# Mutating a nanobody against a bacterial variant SH3 domain-containing protein

The surface covered by the nanobody was a patch of strands and flanking loops, rich in tyrosine, tryptophan and acidic side chains, on a bacterial variant SH3 domain-containing protein. All structures and binding effects described here were computed, not measured.

Target sequence: MYYKVAEAHESNYPNPITIKKGTKVKVGDKYNGPENWEKWRYCYTLDNRTEGWVPEQLLVIENEYGIILEDYTAKELNVEKNEIVKGIKELNGWLWCVKLIDNDEGWLPKEKLRS

Starting nanobody: QLQLVESGGGLVQAGGSLRLSCTASGFSPLMGWFRQGPGKEREFVASILAYTRRTYYADSVKGRFTISRDNAKNTLYLQMNSLKSEDTAVYYCAAEVFPRGLSVDYYDYWGKGTRVTVSS

Modelled complex:
Amino acid sequence: MYYKVAEAHESNYPNPITIKKGTKVKVGDKYNGPENWEKWRYCYTLDNRTEGWVPEQLLVIENEYGIILEDYTAKELNVEKNEIVKGIKELNGWLWCVKLIDNDEGWLPKEKLRS
Amino acid sequence: QLQLVESGGGLVQAGGSLRLSCTASGFSPLMGWFRQGPGKEREFVASILAYTRRTYYADSVKGRFTISRDNAKNTLYLQMNSLKSEDTAVYYCAAEVFPRGLSVDYYDYWGKGTRVTVSS
């Protein structure tokens, strides 16, 4: 489905967590903020090189460790207002999108998009 | 709700040093410092991630300021060396529970600030 960007989105995170299916990660704290992000877990790789939020639905969690059930990246997409994106997959209020102009991909908060 | 309390501000001569501290009431993945000088908008200074300890600095402070954190104490530090009059500002501790970037708009929790005055 195609969306129009209603509010610009920028992330300059240089190294979002990116993990392959079956990878073991360390699972940290749940989100405890003003938004309802209970379905997210903060994880970091065992080599301590990357960290980030992972949808809890993608994890099999045992104590302080989790196994990722599919390839996942926390990469976000940079977009300007009025750009057009194609939405591919939605998790927990975020949409994996493709920019029409250059085919760049990443997550966008669905609240910043209009259909 | 995460609470942040800054300390360590004061008056210092140009070329001097100060160390700021911020105690948090709980864990946050990304903690950072912002500042607001007279007649200016709040601007990013530095930030640090909880586990990788990766740091980010504004160009204006690179090489002079060092950010660090002690996760056991939920405390964030800013060591400020070679201070300039341009560094005069209220310094704010900030926390971004869901790290999206370095913009002011992404930080969810803020302290009340601590004033730093650099005299010439």
């Amino acid at each position: 489905m195609y969306y129009k960007v209603a509010e610009a989105h920028e992330s300059n995170y240089p190294n979002p967590i990116t993990i392959k299916k079956g990878t073991k990660v360390k699972v940290g704290d749940k989100y405890n903020g003003p938004e309802n992000w209970e379905k997210w877990r903060y994880c970091y790789t065992l080599d301590n090189r990357t960290e980030g939020w992972v949808p809890e639905q993608l994890l099999v969690i045992e104590n302080e460790y989790g196994i990722i059930l599919e390839d996942y990246t926390a990469k976000e997409l940079n977009v300007e207002k009025n750009e057009i994106v194609k939405g591919i997959k939605e998790l927990n209020g975020w949409l994996w999108c493709v920019k029409l102009i250059d085919n760049d991909e990443g997550w966008l908060p669905k609240e910043k998009l209009r259909s | 709700q995460l609470q942040l309390v800054e300390s360590g501000g004061g008056l210092v001569q140009a070329g001097g040093s100060l160390r700021l501290s911020c105690t948090a009431s709980g864990f946050s993945p990304l903690m950072g410092w912002f500042r607001q000088g007279p007649g200016k908008e709040r601007e990013f200074v530095a930030s640090i991630l909880a586990y990788t300890r990766r740091t980010y600095y504004a160009d204006s402070v690179k090489g002079r300021f060092t950010i660090s954190r002690d996760n056991a104490k939920n405390t964030l530090y800013l060591q400020m060396n070679s201070l300039k009059s341009e560094d005069t500002a209220v310094y704010y501790c900030a926390a971004e529970v869901f790290p999206r970037g370095l913009s002011v708009d992404y930080y969810d929790y803020w302290g009340k600030g601590t004033r730093v005055t650099v005299s010439s």

In the starting model, binder residues 49–52 gathered around target E51, while binder F27 and P29 lay against target D29, Y42 and W53. The binder's long third loop reached target Y13, Y31, W37, W53 and W94. Numbering is sequential along each chain and follows no antibody scheme.

## 1. T52D

T52D was predicted to be deleterious relative to the starting design, the current lead. Binder T52 had rested against target R49, T50 and E51, hydrogen-bonding to E51 through both backbone and side chain. The mutant could not be placed reliably on the target. Aspartate probably fitted poorly because it replaced a hydroxyl donor with a negative charge beside a glutamate.

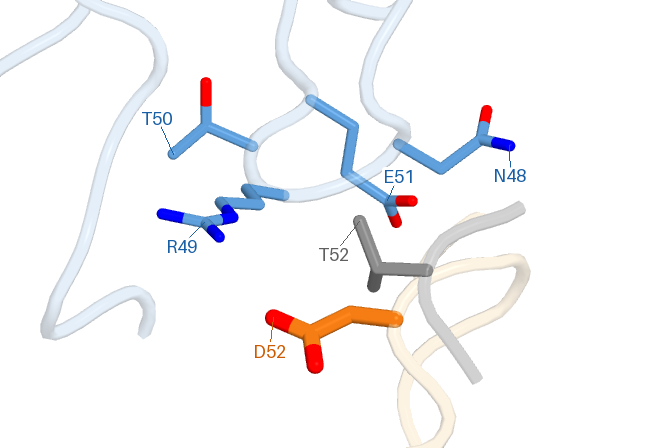
Binder T52D, with the old side chain in gray, the new one in orange and target N48, R49, T50 and E51 in blue. Each close-up shows one of several predicted models, with close polar atoms joined by dashes; the discussion ignores those that don't recur across predictions.

## 2. F27K

The predicted effect of F27K was negative. The binder's phenylalanine had leaned on target D29, and although lysine could in principle pair with that acid, no dependable binding geometry emerged. A flat, nonpolar ring may suit this site better than a flexible charged chain.

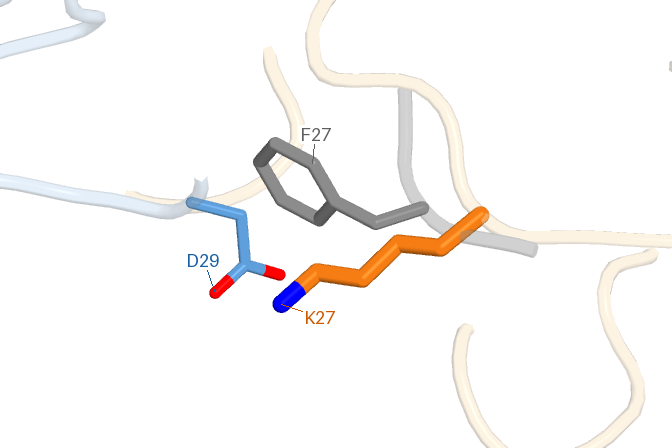
Binder F27K beside target D29.

## 3. L30F+L49G

L30F+L49G was expected to be a weaker binder. Binder L30 had made no persistent target contact, whereas L49 had touched target Y13 and E51. The mutant's placement was uncertain. Glycine may have left a gap, or the larger phenylalanine may have disturbed its own loop, but the two effects could not be separated.

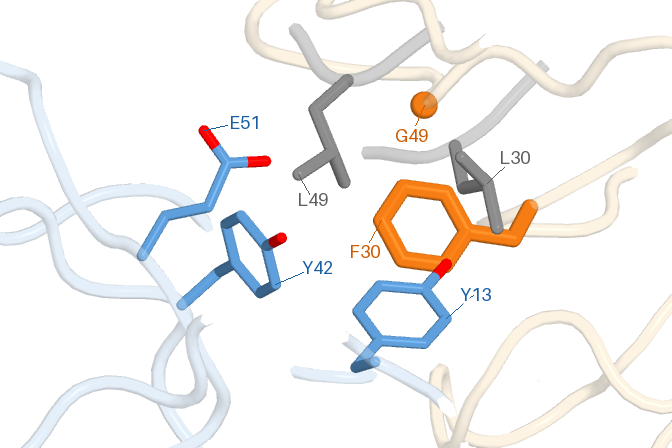
Binder L30F+L49G with target Y13, Y42 and E51.

## 4. Y51F+F98S

Y51F+F98S was predicted to be deleterious. Binder Y51 had lain against target Y42, Y44 and E51, and binder F98 among target W37, W53 and W94. No convincing complex was modelled for the mutant. Losing the ring at 98 was chemically more drastic than losing the hydroxyl at 51, though either could have been responsible.

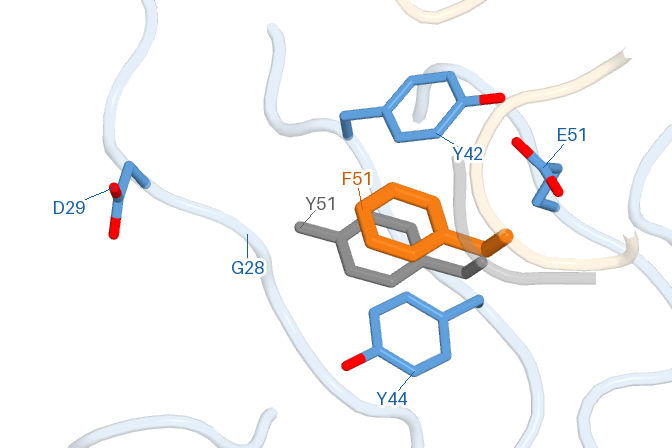
Binder Y51F with target G28, D29, Y42, Y44 and E51.

## 5. F98R

F98R was predicted to be strongly beneficial, and the mutant became the current lead. Arginine kept the phenylalanine's contacts with target W37 and W94, gave up W53, and formed a salt bridge with target E76. Its flat, positive guanidinium group can lie against tryptophan rings while pairing with a carboxylate, which plausibly explained the gain in this background.

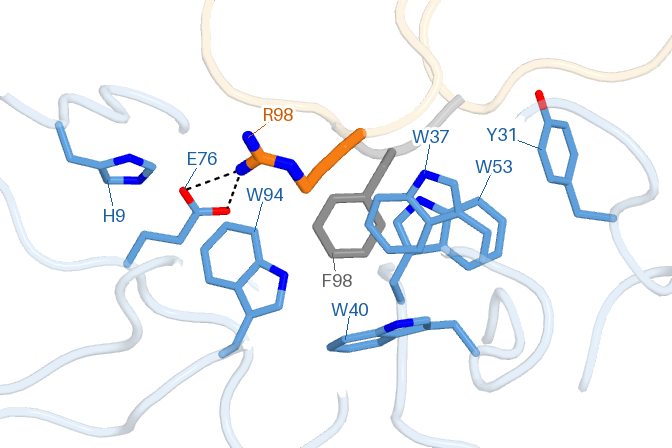
Binder F98R among target residues including W37, W53, E76 and W94.

## 6. V97I

V97I was predicted to be neutral and was not kept. Like valine, isoleucine touched target Y31 and made a backbone hydrogen bond to target W53, although it no longer nestled against that tryptophan. Binder R100 and Y109 gained contacts with target S11 and E35, respectively, with no clear net benefit.

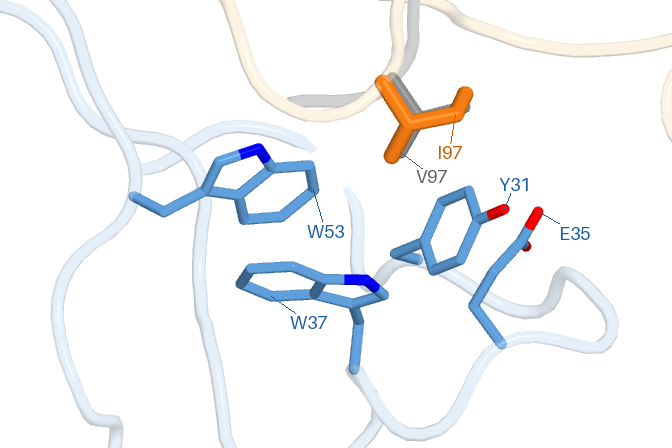
Binder V97I with target Y31, E35, W37 and W53.

## 7. A50Y

A50Y had a negative predicted effect. The backbone hydrogen bond from position 50 to target E51 survived, but the nanobody shifted. Binder P99 gained contacts with target W37 and W53, and binder Y106 bonded to target K112. In exchange, binder R98 lost target E76 and W94, and binder V97 lost its bond to target W53. These losses probably outweighed the gains.

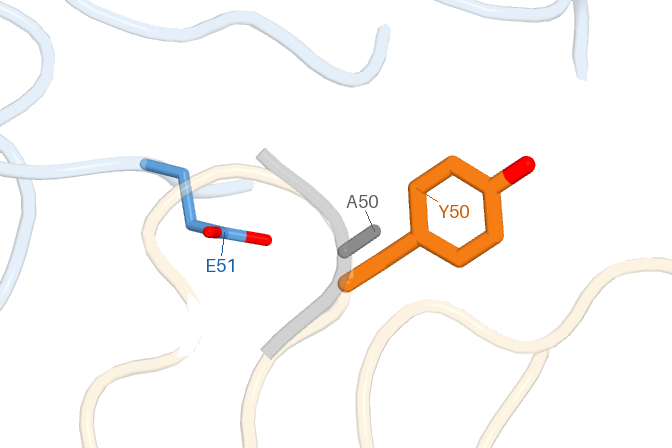
Binder A50Y beside target E51.

## 8. Y51R+R98P

Y51R+R98P was expected to be a much weaker binder. It removed both the ring that met target Y42 and Y44 and the arginine that paired with target E76, and the model found no trustworthy placement. Proline may also have distorted the loop, but neither mutation could be blamed individually.

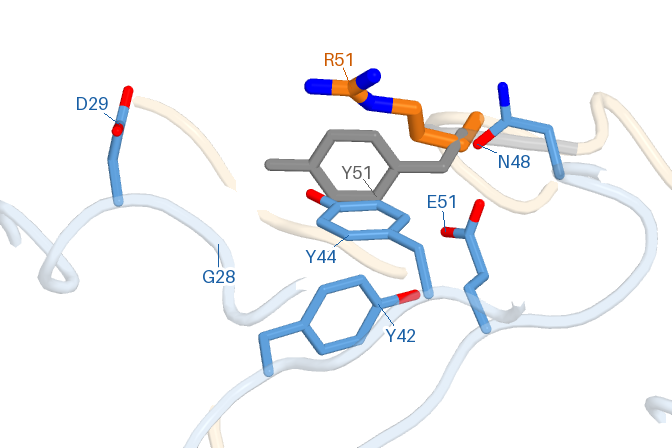
Binder Y51R with target residues including Y42, Y44 and E51.

## 9. R53G

R53G was predicted to be deleterious. Binder R53 had only grazed target E51, and glycine made no lasting contact, yet the nanobody moved. Binder L49 left target Y13, A50 lost its bond to target E51, and the Y51 side chain drew away from that glutamate. New contacts, from binder Y51 to target G28 and binder P99 to target W37 and W53, did not compensate. Glycine may have loosened the loop or removed a useful positive charge.

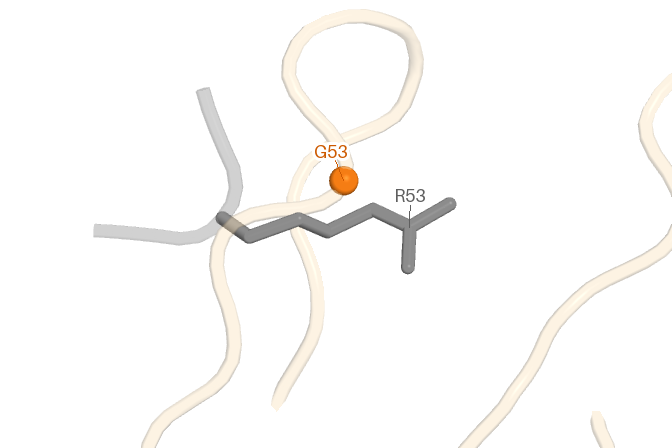
Binder R53G, with no target residue close enough to be drawn.

## 10. V97I+R98F

For V97I+R98F, the predicted effect was negative. Binder I97 touched target Y31 and G33 and kept the backbone bond to W53. Binder F98 met target Y31, W37, W53 and W94, but the salt bridge to E76 was gone. Elsewhere, binder F27 regained target D29, while binder R100 approached the like-charged target K112. Since V97I alone had been neutral, losing the arginine was the likelier cause.

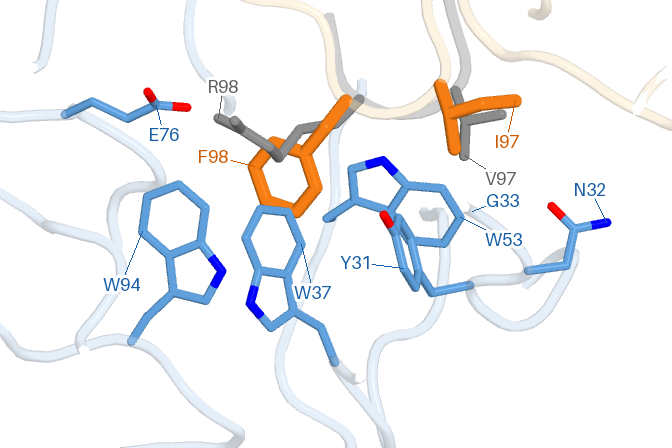
Binder V97I+R98F with target residues including Y31, W37, W53, E76 and W94.

## 11. E96Q+V97I

E96Q+V97I was expected to be a stronger binder, and both mutations joined F98R in the current lead. Neither glutamate nor glutamine at 96 touched the target consistently, and I97 kept the contact with target Y31 and the backbone bond to W53. Binder F27 regained target D29, and binder Y56 hydrogen-bonded to target N15. Comparison with V97I alone pointed to E96Q, at least alongside I97, perhaps because it removed a negative charge from a binder facing an acidic surface.

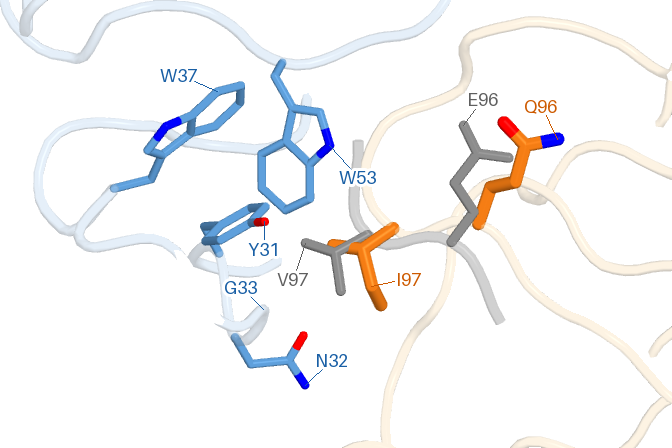
Binder E96Q+V97I with target Y31, N32, G33, W37 and W53.

## 12. R54I

R54I was predicted to be beneficial and was carried forward. The binder's arginine had rested on target N15, which isoleucine only brushed. The contacts did not explain the improvement.

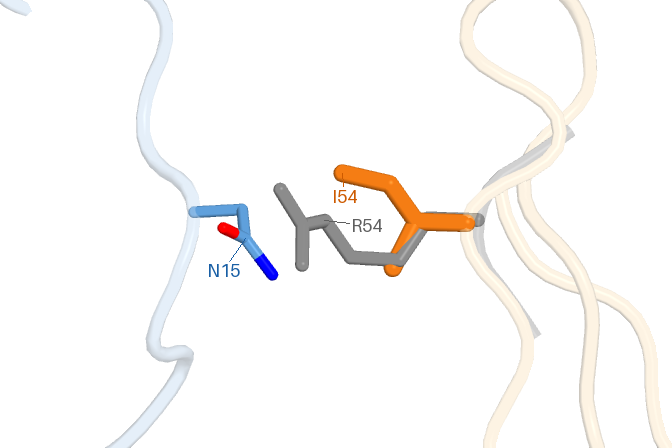
Binder R54I beside target N15.

## 13. L49D+T52R

The predicted effect of L49D+T52R was strongly negative. In the current lead, binder L49 met target Y13 and E51, and T52 followed the target from N48 to E51. The mutant docked differently, with D49 touching and hydrogen-bonding to target W53 and R52 just reaching target N12. Together, the charged replacements apparently could not sustain the close fit around target E51.

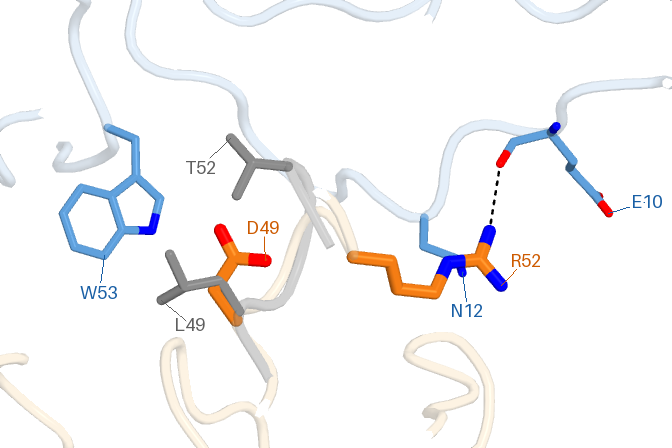
Binder L49D+T52R with target E10, N12 and W53, the old binder laid onto the new pose.

## 14. R98V+P99F

R98V+P99F was predicted to be highly deleterious. Valine retained target W37 but reached neither W94 nor E76, while F99 touched target Y13 as proline had. Binder T52, Y56 and I97 also lost their links to target N48, N15 and G33, respectively. Both the shorter side chain at 98 and the loss of proline's rigidity could have contributed.

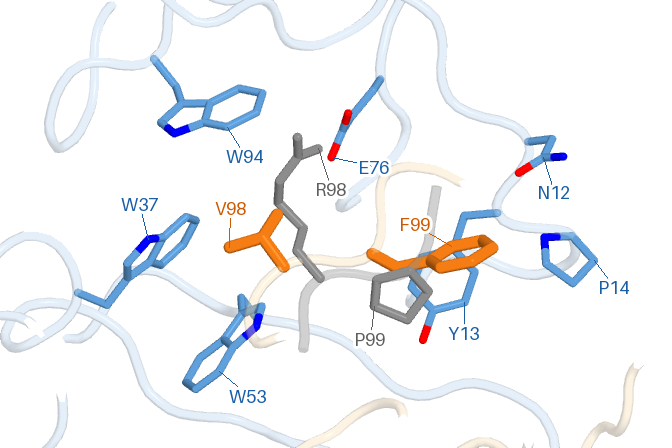
Binder R98V+P99F with target residues including Y13, W37, E76 and W94.

## 15. T52K

T52K was expected to bind far more weakly. Threonine had fitted along target N48 to E51 and hydrogen-bonded to the glutamate, whereas the lysine mutant had no well-defined position. With both aspartate and lysine disfavored, this site seemed to depend on threonine's small size and hydroxyl more than on charge matching.

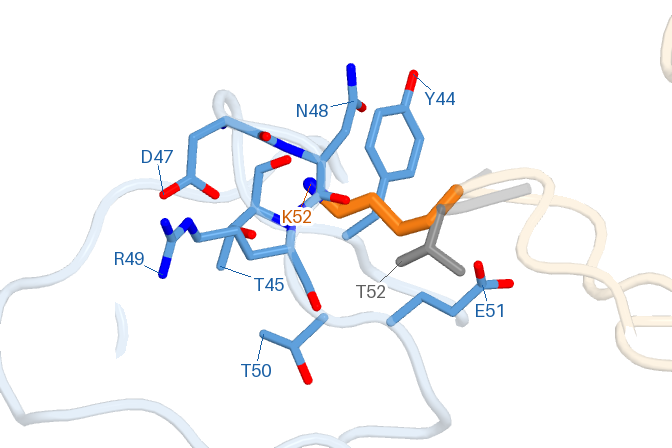
Binder T52K laid onto the earlier design's pose, with target residues including N48, R49, T50 and E51.

## 16. R98F

R98F was predicted to be neutral, and the current lead kept its arginine. Phenylalanine traded target W37, W94 and the E76 salt bridge for target Y31 and W53, and binder I97 lost target G33. Arginine's earlier advantage thus appeared to depend on background. With E96Q and R54I present, aromatic contacts may have sufficed, though the contacts did not show why.

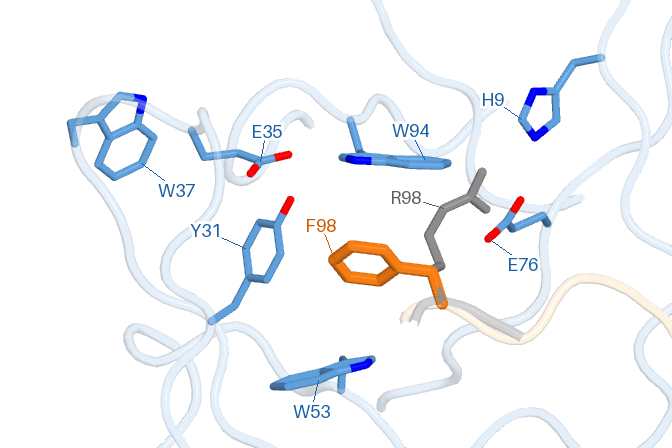
Binder R98F with target residues including Y31, W37, W53, E76 and W94.

## 17. Y51N

Y51N had a large negative predicted effect. The binder's tyrosine had covered target Y42, Y44 and E51 while its backbone bonded to E51, and without it the nanobody could not be positioned with any certainty. Asparagine offers the same backbone, so the missing aromatic surface was the probable cause.

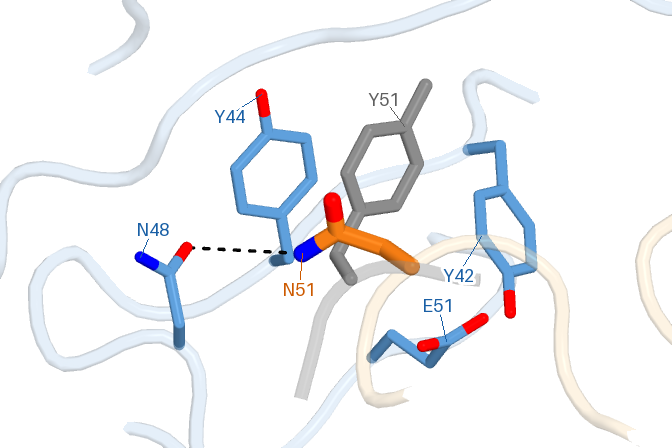
Binder Y51N with target Y42, Y44, N48 and E51.

## 18. Y106L

Y106L was expected to be a weaker binder. Tyrosine had hydrogen-bonded to target E10 and N12, whereas leucine made no sustained contact, and binder L102 also lost target P14. This polar target loop probably favored a side chain with more reach and a hydrogen-bonding tip.

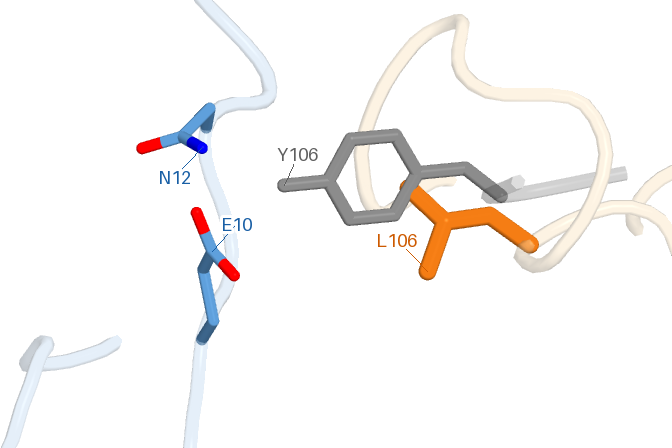
Binder Y106L with target E10 and N12.

## 19. A50Y+S103G

A50Y+S103G was predicted to be beneficial and became the current lead. Binder Y50 kept the backbone bond to target E51, and position 103 had no stable target contact before or after. Binder F27 gained target W53 and binder Y106 settled against target N12, while binder Y56 lost its bond to target N15. A50Y alone had been unfavorable earlier, so glycine's flexibility or the intervening mutations may have accommodated it. Neither change could be credited separately.

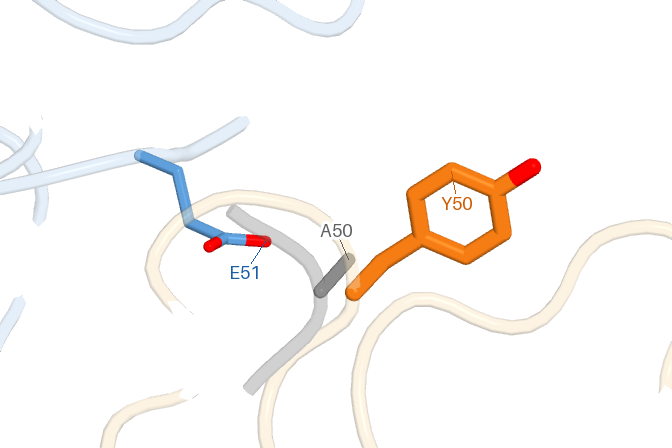
Binder A50Y next to target E51.

## The resulting design and what the predictions favor

The best design was mutant 19, which carried A50Y+R54I+E96Q+V97I+F98R+S103G and was expected to be a much stronger binder than the starting nanobody. Its interface was modelled with confidence.

Final sequence: QLQLVESGGGLVQAGGSLRLSCTASGFSPLMGWFRQGPGKEREFVASILYYTRITYYADSVKGRFTISRDNAKNTLYLQMNSLKSEDTAVYYCAAQIRPRGLGVDYYDYWGKGTRVTVSS

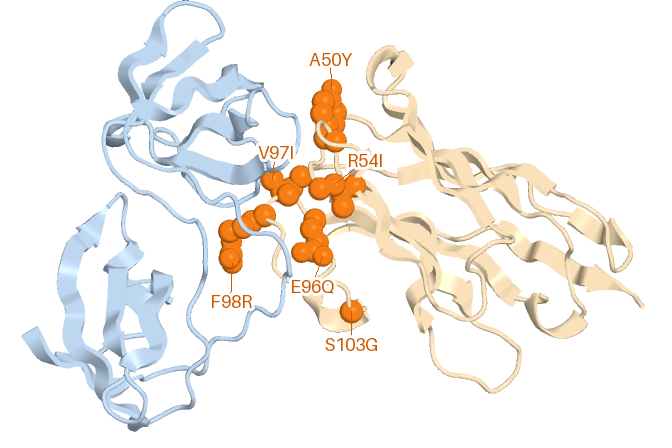
The whole final complex, with the target in pale blue, the binder in pale orange and side chains that differ from the start as orange spheres.

The predictions favored a close grip on target E51, made by the backbone of binder residues 50–52 and the small hydroxyl side chain of T52. Around it they favored aromatic or nonpolar binder residues: Y51 against target Y42 and Y44, F27 against target D29, Y42 and W53, and probably L49 against target Y13, though L49 was never changed alone.

In the binder's long loop, arginine at 98 suited target W37, W94 and E76, although phenylalanine matched it in a later background. Valine or isoleucine at 97 served against target Y31, and tyrosine at 106 suited the polar loop around target E10 and N12. Uncharged residues at binder 54 and 96 were also favored, despite little direct contact.

The predictions argued against a charge of either sign at binder 52, lysine at 27, a small polar residue at 51, glycine at 53 and leucine at 106. Serine, proline and valine at 98 also appeared only in disfavored mutants, though always alongside a second mutation.